Nanobody design against a YdeI/OmpD-associated family protein

The target was a YdeI/OmpD-associated family protein, or possibly one domain of it, from a Candidatus Woesearchaeota archaeon.

Target sequence: MVTKDEAKRYLCDAAPEQCFWINNGPILKNIEELANALPGMAEDTFRHHVNNEKNDFSSWVRDVIGDQKLANELASSKNRDSALKKIRNRLNSLKKKAG

The binder was a 124-residue nanobody, numbered sequentially rather than by an antibody scheme.

Starting sequence: QVQLVESGGGLVQAGGSLRLSCAASRRISSINVMAWFRQAPGKEREFVAKIITGGDYTTYGDSVKGRFTISRDKGKNTVYLQMDSLKPEDTAVYYCAASFRAYGPITVKNVDYWGQGTQVTVSS

Co-folded model of the target and the binder:
């Protein structure tokens, strides 16, 4: 269960040096920007970050955003649509909790 | 595999300038970060500068801010380090580095490819 303060923190921008660097793409400040970037992301770009060896989105959400639940859900997501659905559901939940 | 080859090192007087180049052996579309590190005699290899290959965001070590500029050639596999206002304490072997890392600091432990190094010597 997430607290109001945790929800606010998970929605905040990362520090500039901790932002996510999409391969050949934009720099993402927060999880909402990740959600906005996924629909138009080329498959090659998605596979650079999510493949048999790693899931950079999961790692970033865990290490920088701090949302362990979302990080775990993303770790099990092997395609762009699944990841997007999980992020959007989480965003809705976090926004309601933050108030 | 990516091979990184540095060039442009040499001897320069304090206050002078040098420009280092690093060429990658092949297209580096999978590489997110290009960086320079340096190692002075008897010291550990330390971060100097990085550039994110998408969007050209740059970060510098505190000791070189305002004096060094990292850049890359648009459309080429080459990164540069412009070193101005050089000091004797900048004397080191400078290494080009490349990493798949998608966020956060680049460190010796998370570099994926290293160059052979090029010597920079700054005399008084």
């Amino acid at each position: 269960m997430v607290t109001k303060d945790e929800a606010k923190r998970y929605l905040c921008d990362a520090a500039p040096e901790q932002c996510f660097w999409i391969n050949n793409g934009p720099i993402l400040k927060n999880i909402e920007e990740l959600a906005n970037a996924l629909p138009g992301m080329a498959e090659d770009t998605f596979r650079h970050h999510v493949n048999n060896e790693k899931n950079d989105f999961s790692s970033w959400v865990r290490d920088v955003i701090g949302d362990q639940k979302l990080a775990n859900e993303l770790a099990s997501s092997k395609n762009r649509d699944s990841a997007l659905k999980k992020i959007r559901n989480r965003l809705n939940s976090l926004k309601k909790k933050a108030g | 595999q990516v091979q990184l080859v540095e060039s442009g090192g040499g001897l320069v007087q304090a206050g002078g300038s040098l420009r280092l180049s690093c060429a990658a052996s092949r297209r580096i579309s999978s590489i997110n970060v290009m960086a320079w590190f340096r190692q002075a005699p008897g010291k550990e290899r330390e971060f100097v500068a990085k550039i994110i290959t998408g969007g050209d965001y740059t970060t510098y070590g505190d000791s070189v801010k305002g004096r060094f500029t990292i850049s890359r050639d648009k459309g080429k596999n080459t990164v540069y380090l412009q070193m101005d206002s050089l000091k004797p304490e900048d004397t080191a072997v400078y290494y080009c580095a490349a990493s798949f890392r998608a966020y956060g600091p680049i460190t010796v432990k998370n570099v994926d490819y290293w160059g052979q190094g090029t010597q920079v010597t700054v005399s008084s």

The site centred on target residues E17 to I27, which include short strands and a turn at N23 and N24. Beside them lay the target's helical H48, H49, D56, S59, W60, D63 and V64, and the loop residue K54. All structures and binding effects here were computed, and only experiments could confirm them. Every replacement was made in the nanobody, and each mutant was compared with its parent, the best design up to that point.

1. Y57D replaced a CDR2 tyrosine that rested against target I27. The mutant came out behind in the prediction. Aspartate scarcely reached I27, and binder N32 lost its hold on target N23. A short, charged side chain was probably a poor partner for the nonpolar isoleucine.

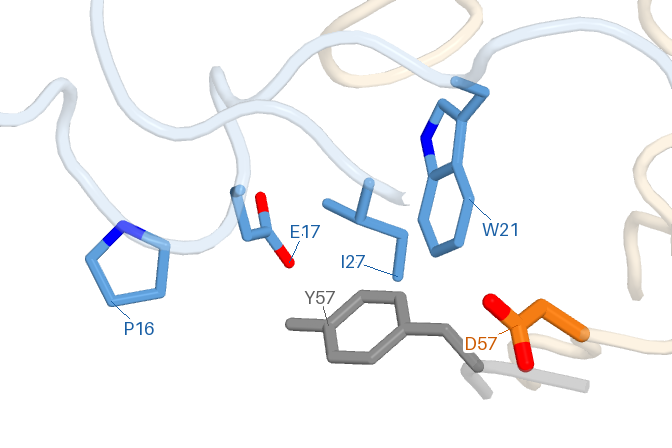
Y57D near target W21 and I27, with the old side chain gray, the new one orange and target residues blue. Only one of the repeated predictions is pictured each time, with dashes for its possible hydrogen bonds; some don't hold up in repeat predictions, and the text doesn't count them.

2. G55N added a side chain at a CDR2 position with no lasting target contact. It was predicted to weaken binding. Asparagine only grazed target I27, while binder N32 lost its hydrogen bond to target N23. Glycine may have allowed a loop shape that other residues adopt less easily.

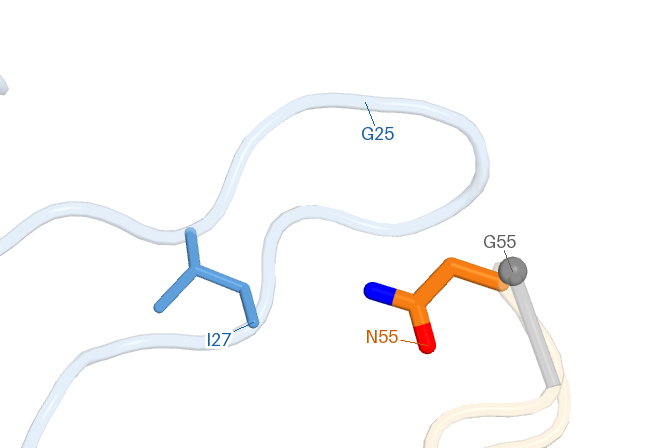
G55N near target G25 and I27, with the old binder overlaid on the new pose.

3. I52V/G54S/Y103W altered CDR2 and CDR3. I52 had packed against target W21, and G54 had brushed target N24 and G25. Y103 had lain against target F20, S59, W60, D63 and V64, hydrogen bonding to D63 and the S59 backbone. The combination was predicted to be helpful and became the parent. V52 still met W21, now joined by binder Y57. S54 packed against target W21 and I27 and bonded to the backbone of I22 and G25. W103 gave up the tyrosine's hydrogen bonds and D63 contact but reached target Q18 and D56. Both the small hydroxyl and the broader ring plausibly improved the fit, though this mutant could not separate them.

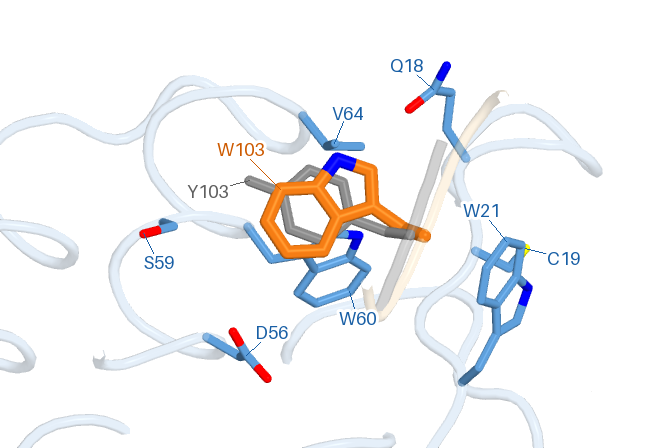
Y103W among target Q18, D56, S59, W60 and V64.

4. I31H/R101I/W103M changed CDR1 and CDR3. The I31 backbone had bonded to target N23, R101 had skimmed target W21, and W103 had covered the target patch around F20 and W60. The mutant fell far behind in the prediction, and no reliable binding geometry emerged. Flexible methionine may have been a poor substitute for a broad ring, but the other replacements could also have been responsible.

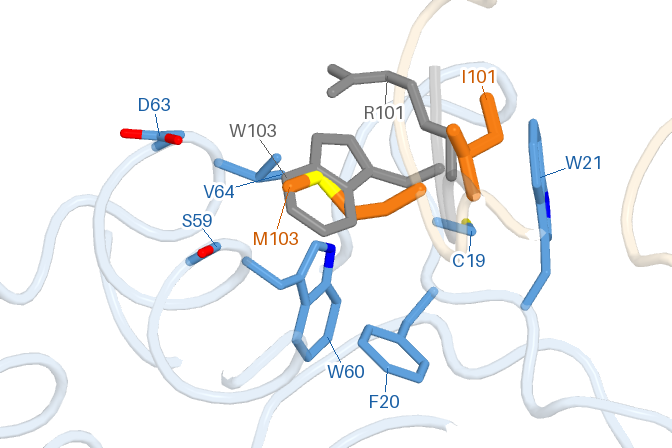
W103M and R101I near target F20, W21, W60 and V64.

5. S29F/N32G/W103L involved S29, which lightly touched target N23 and H48; N32, which bonded to target N23 and the W21 backbone; and W103, on the F20 and W60 patch. Together they were predicted to be very harmful, and the nanobody could not be placed with confidence. Removing a hydrogen-bonding side chain and a large ring at once was a likely cause, although the added phenylalanine could not be excluded.

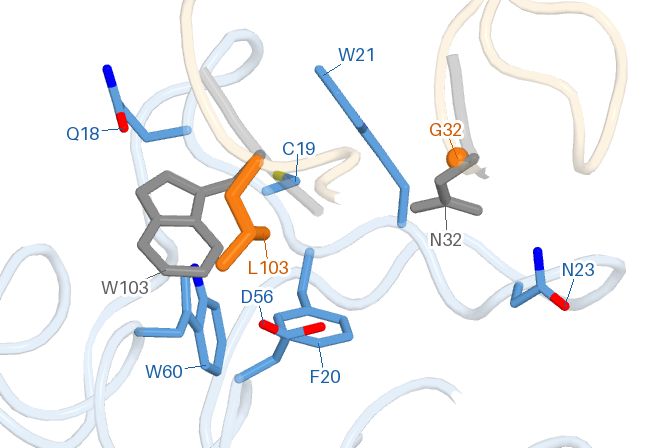
W103L and N32G near target F20, W21, N23 and W60, with the mutant overlaid on the earlier design's pose.

6. N32D/R101L replaced the asparagine bonded to target N23 and the W21 backbone, and the arginine at the edge of W21. The pair was predicted to strengthen binding, and both were carried forward. D32 kept a hydrogen bond to N23 and exchanged the W21 bond for bonding and packing with target H48. L101 settled against W21. Binder S29 gained a backbone bond to target N24, while binder S30 lost its own to H48. Binder S54 shifted its backbone partner from target I22 to P26 and left I27. A carboxylate can accept a hydrogen bond from histidine, and leucine suits an aromatic surface, so either could have contributed.

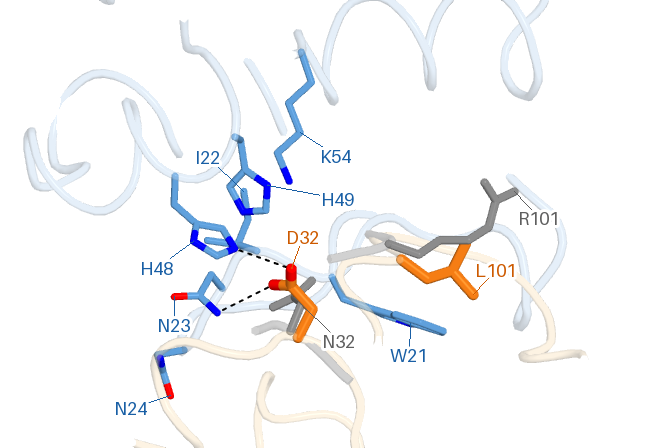
N32D and R101L near target W21, N23 and H48.

7. S29K/D32N changed a serine whose backbone bonded to target N23 and N24, and the aspartate linking target N23 and H48. This mutant came out far behind in the prediction. K29 made no stable contact, N32 returned to N23 and the W21 backbone without engaging H48, and binder Y57 left target I27. CDR1 had probably lost support at both the turn and the histidine.

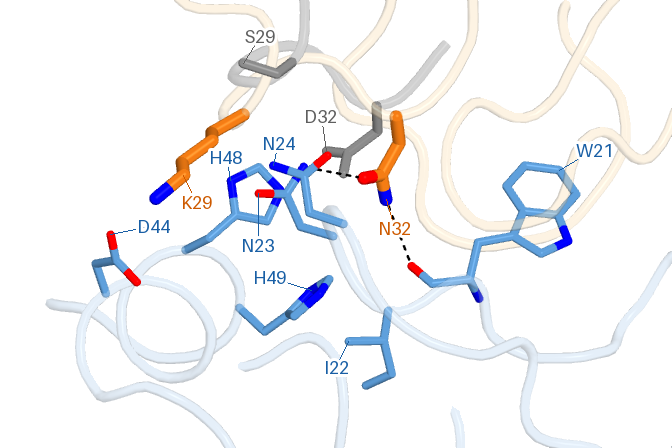
D32N and S29K near target W21, N23, N24 and H48.

8. D32N/F100N altered two residues that packed against target H48, with D32 also bonding to it and to N23. The prediction was for weaker binding. N32 again favored N23 and the W21 backbone, and N100 only brushed target H48 and K54. Binder S54 regained its bond to target I22, but binder S29 lost its bond to N24. Uncovering H48 was the likely cost, though it could not be assigned to one replacement.

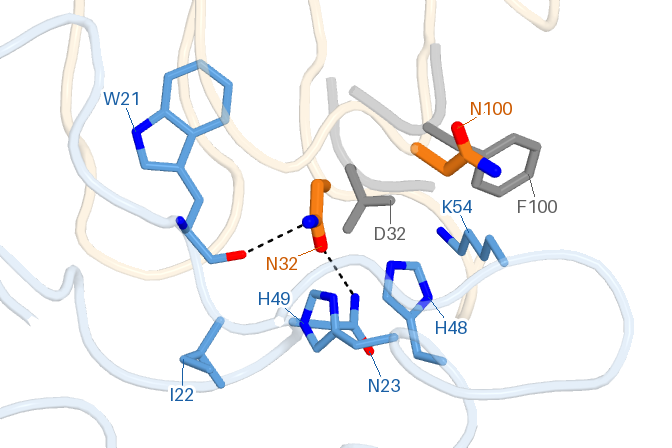
D32N and F100N near target W21, N23, H48 and K54.

9. P105F replaced a CDR3 proline that made only glancing contact with target E17 and Q18. The mutant came out ahead in the prediction and became the parent. F105 packed against E17, binder T53 gained packing with target N24, and binder W103 was seen against target D56. The ring may have covered the nonpolar stem of the glutamate, and removing proline may also have let the loop settle.

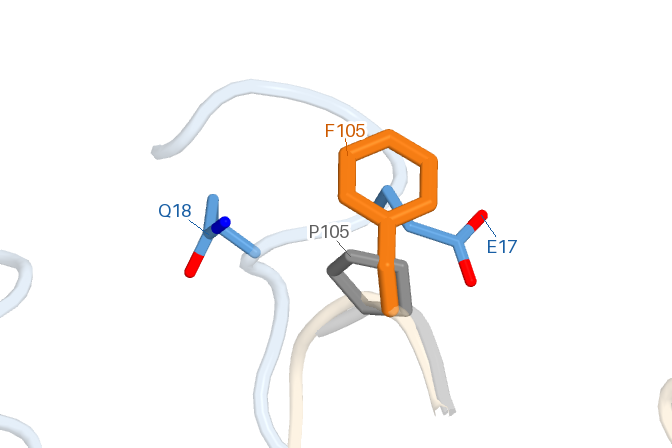
P105F beside target E17 and Q18.

10. F100T removed the ring lying against target H48. The predicted effect was very harmful. T100 made a backbone hydrogen bond to target K54 but did not pack against H48, and binder T53 lost its bond to target N23. As with asparagine here, a small polar residue seemed unable to replace the aromatic contact.

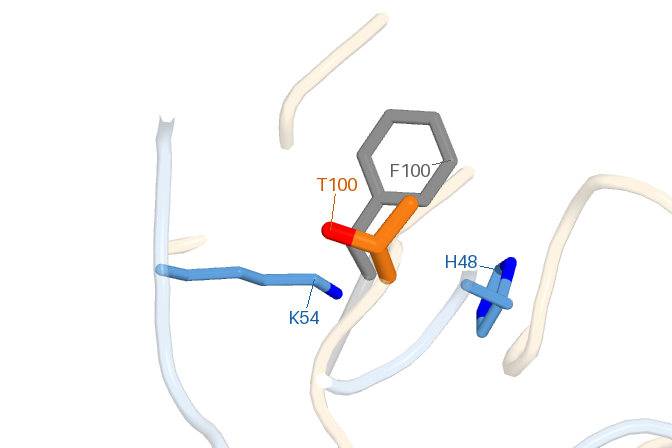
F100T near target H48 and K54.

11. V52I/T53I/G104R changed the valine on target W21, the threonine bonded to target N23 and N24, and the glycine whose backbone paired with that of target E17. Binding was predicted to weaken greatly, and the model gave no trustworthy complex. Isoleucine 52 had been accommodated in the starting design, so the lost threonine hydroxyl or crowding by arginine seemed likelier causes.

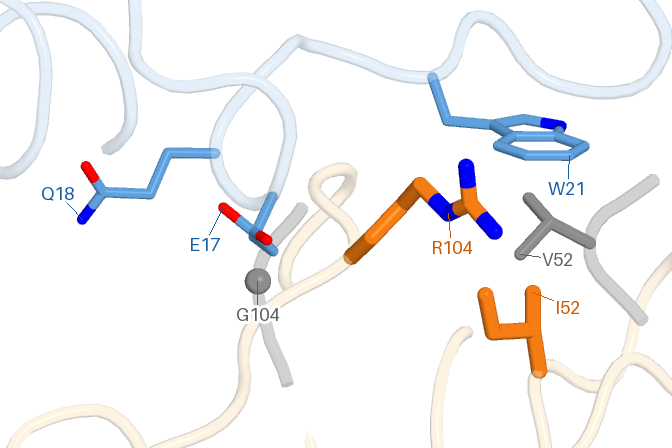
G104R and V52I near target E17, Q18 and W21.

12. I31Q/F105Y replaced an isoleucine that was by then barely in contact with target N23, and the phenylalanine on target E17. The mutant landed far behind in the prediction, with its placement uncertain. The earlier contacts did not explain so large an effect. I31 may have helped shape CDR1, or the added hydroxyl may have fitted poorly.

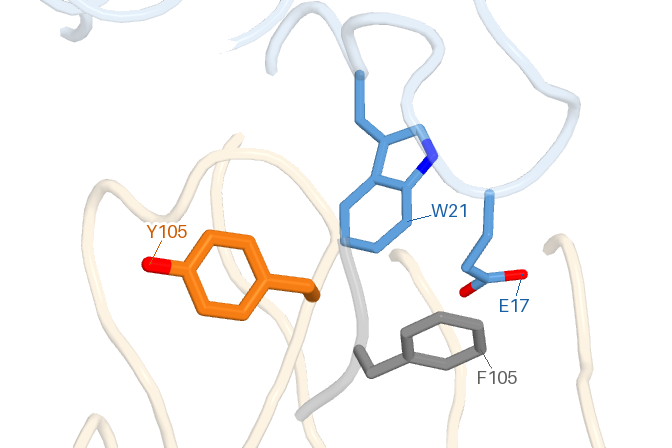
F105Y near target E17 and W21, with the mutant overlaid on the earlier design's pose.

13. S54R enlarged the serine that touched target W21 and bonded to the backbone of G25 and P26. It was predicted to weaken binding sharply. Arginine kept a bond to G25 and packed against target N24 and G25, but lost W21 and P26. Binder T53 lost its bonds to target N23 and N24, and binder S29 its bond to N24. The long side chain probably disturbed its neighbours' fit around the turn.

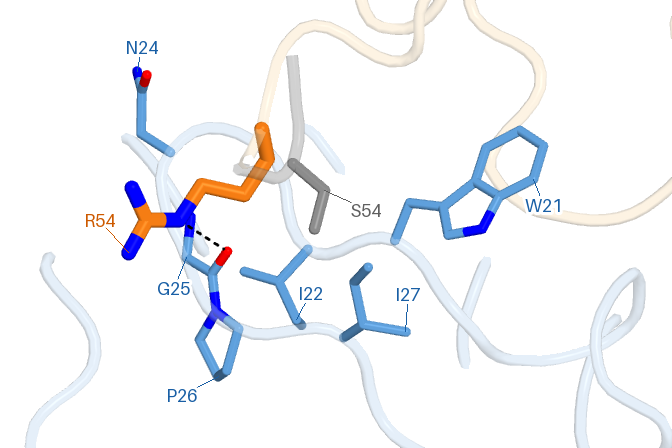
S54R near target W21, N24, G25 and P26.

14. S30Y/G55K changed two marginal contacts, S30 with target N23 and H48, and G55 with target G25. The pair was predicted to be very harmful. Y30 packed against target H48, N51 and E53 and made a backbone bond to target K54. K55 met target W21 and I27 and bonded to the backbone of I22 and G25. However, binder S29 lost its bonds to target N23 and N24, and binder K50 its salt bridge with target E17. The new contacts apparently came at the expense of more valuable ones.

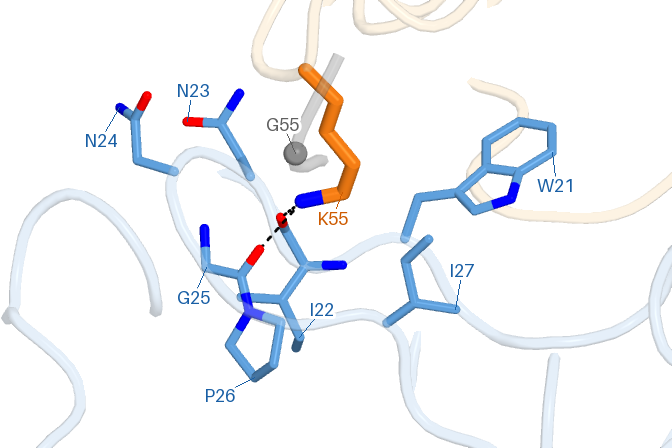
G55K near target W21, I22, G25 and I27.

15. D32H/A102S/W103F replaced the aspartate at target N23 and H48, the tryptophan on the F20 and W60 patch, and A102, which packed against target F20 and D56 and paired with the W21 backbone. The prediction put this mutant far behind and yielded no dependable binding arrangement. A lost charge, a hydroxyl in a snug position and a smaller ring were all possible causes.

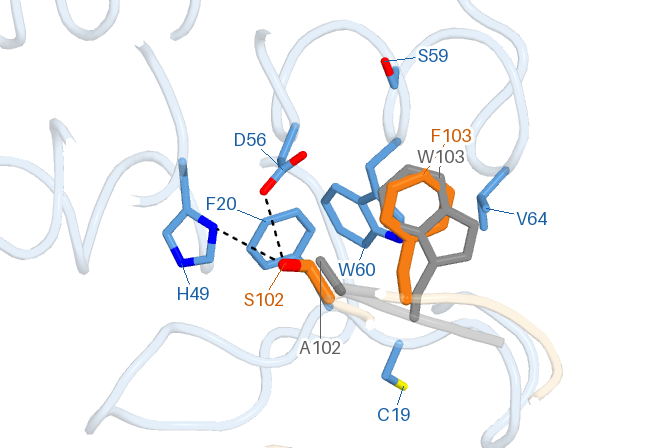
W103F and A102S near target F20, D56, W60 and V64.

16. Y57F/L101D altered two residues on target W21, with Y57 also touching target I27 and bonding to E17. Much weaker binding was predicted, and how the mutant would sit remained unresolved. Phenylalanine lacked the hydroxyl for E17, while aspartate would have put a negative charge against the tryptophan. Either could have been costly.

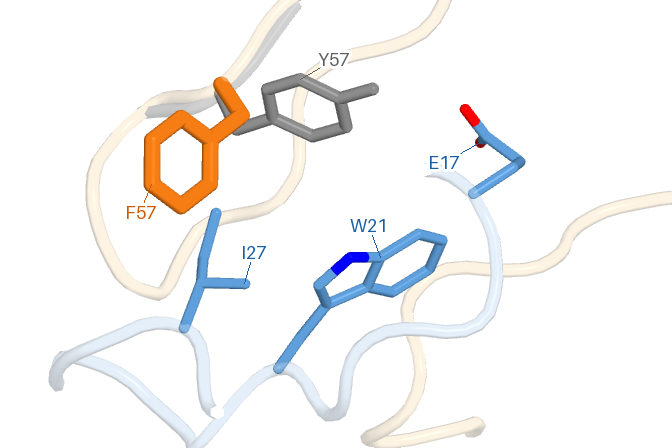
Y57F near target E17, W21 and I27, with the mutant overlaid on the earlier design's pose.

17. W103Y restored the original tyrosine in place of the tryptophan spanning target Q18, F20, D56, S59, W60 and V64. The reversion came out far behind in the prediction. Tyrosine recovered its bonds to target D63 and the S59 backbone but missed Q18 and D56. Binder S29 and T53 also lost hydrogen bonds at the target's N23 and N24 turn. This isolated change favored tryptophan in this parent, probably because its wider ring seated the whole interface better.

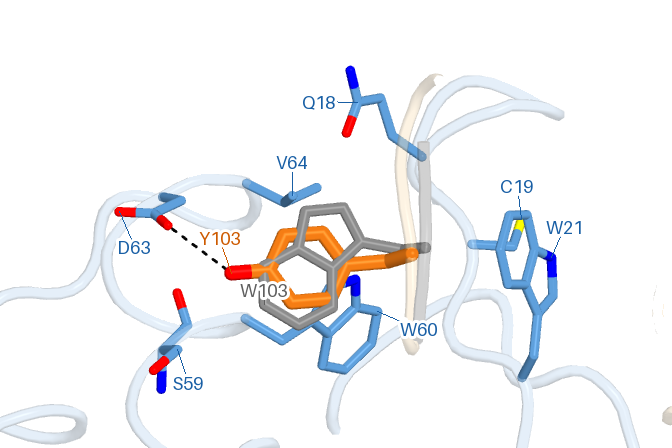
W103Y among target Q18, S59, W60, D63 and V64.

The best design overall was mutant 9, carrying N32D/I52V/G54S/R101L/Y103W/P105F. It came out far ahead of the starting nanobody in the prediction, with a confidently modelled interface.

Final sequence: QVQLVESGGGLVQAGGSLRLSCAASRRISSIDVMAWFRQAPGKEREFVAKIVTSGDYTTYGDSVKGRFTISRDKGKNTVYLQMDSLKPEDTAVYYCAASFLAWGFITVKNVDYWGQGTQVTVSS

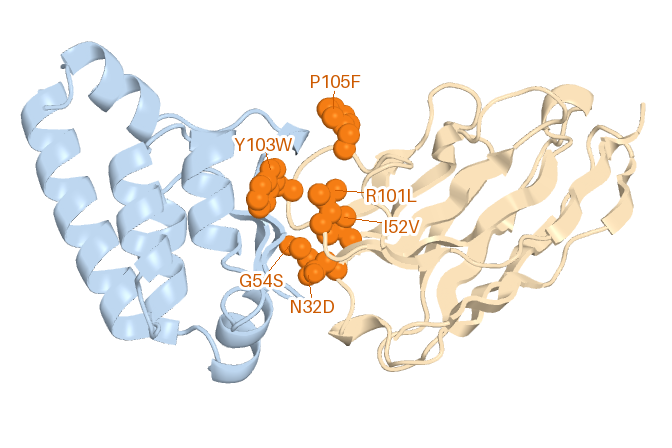
The final complex, with the target pale blue, the binder pale orange and side chains that differ from the start as orange spheres.

Against this target, the predictions favored a broad aromatic at binder position 103, tryptophan over tyrosine, on the target patch around F20 and W60. Small A102 and G104 paired their backbones with target W21 and E17. The target's W21 side chain was surrounded by binder V33, K50, V52, S54, Y57 and L101, largely nonpolar company. Target E17 took a salt bridge from binder K50, a hydrogen bond from Y57 and packing from F105. Target H48 was best served by a ring at binder position 100, together with aspartate at 32. The target stretch from N23 to P26 suited small polar residues, namely binder S29, T53 and S54, bonding through side chains or backbone.

The predictions argued against a long side chain at binder position 54, replacing glycine 55, aspartate at 57 and small polar residues at 100. Preferences at positions changed only in combination remained less certain. Extra contacts were no guarantee of improvement when they disrupted the hydrogen bonds to target N23 and N24.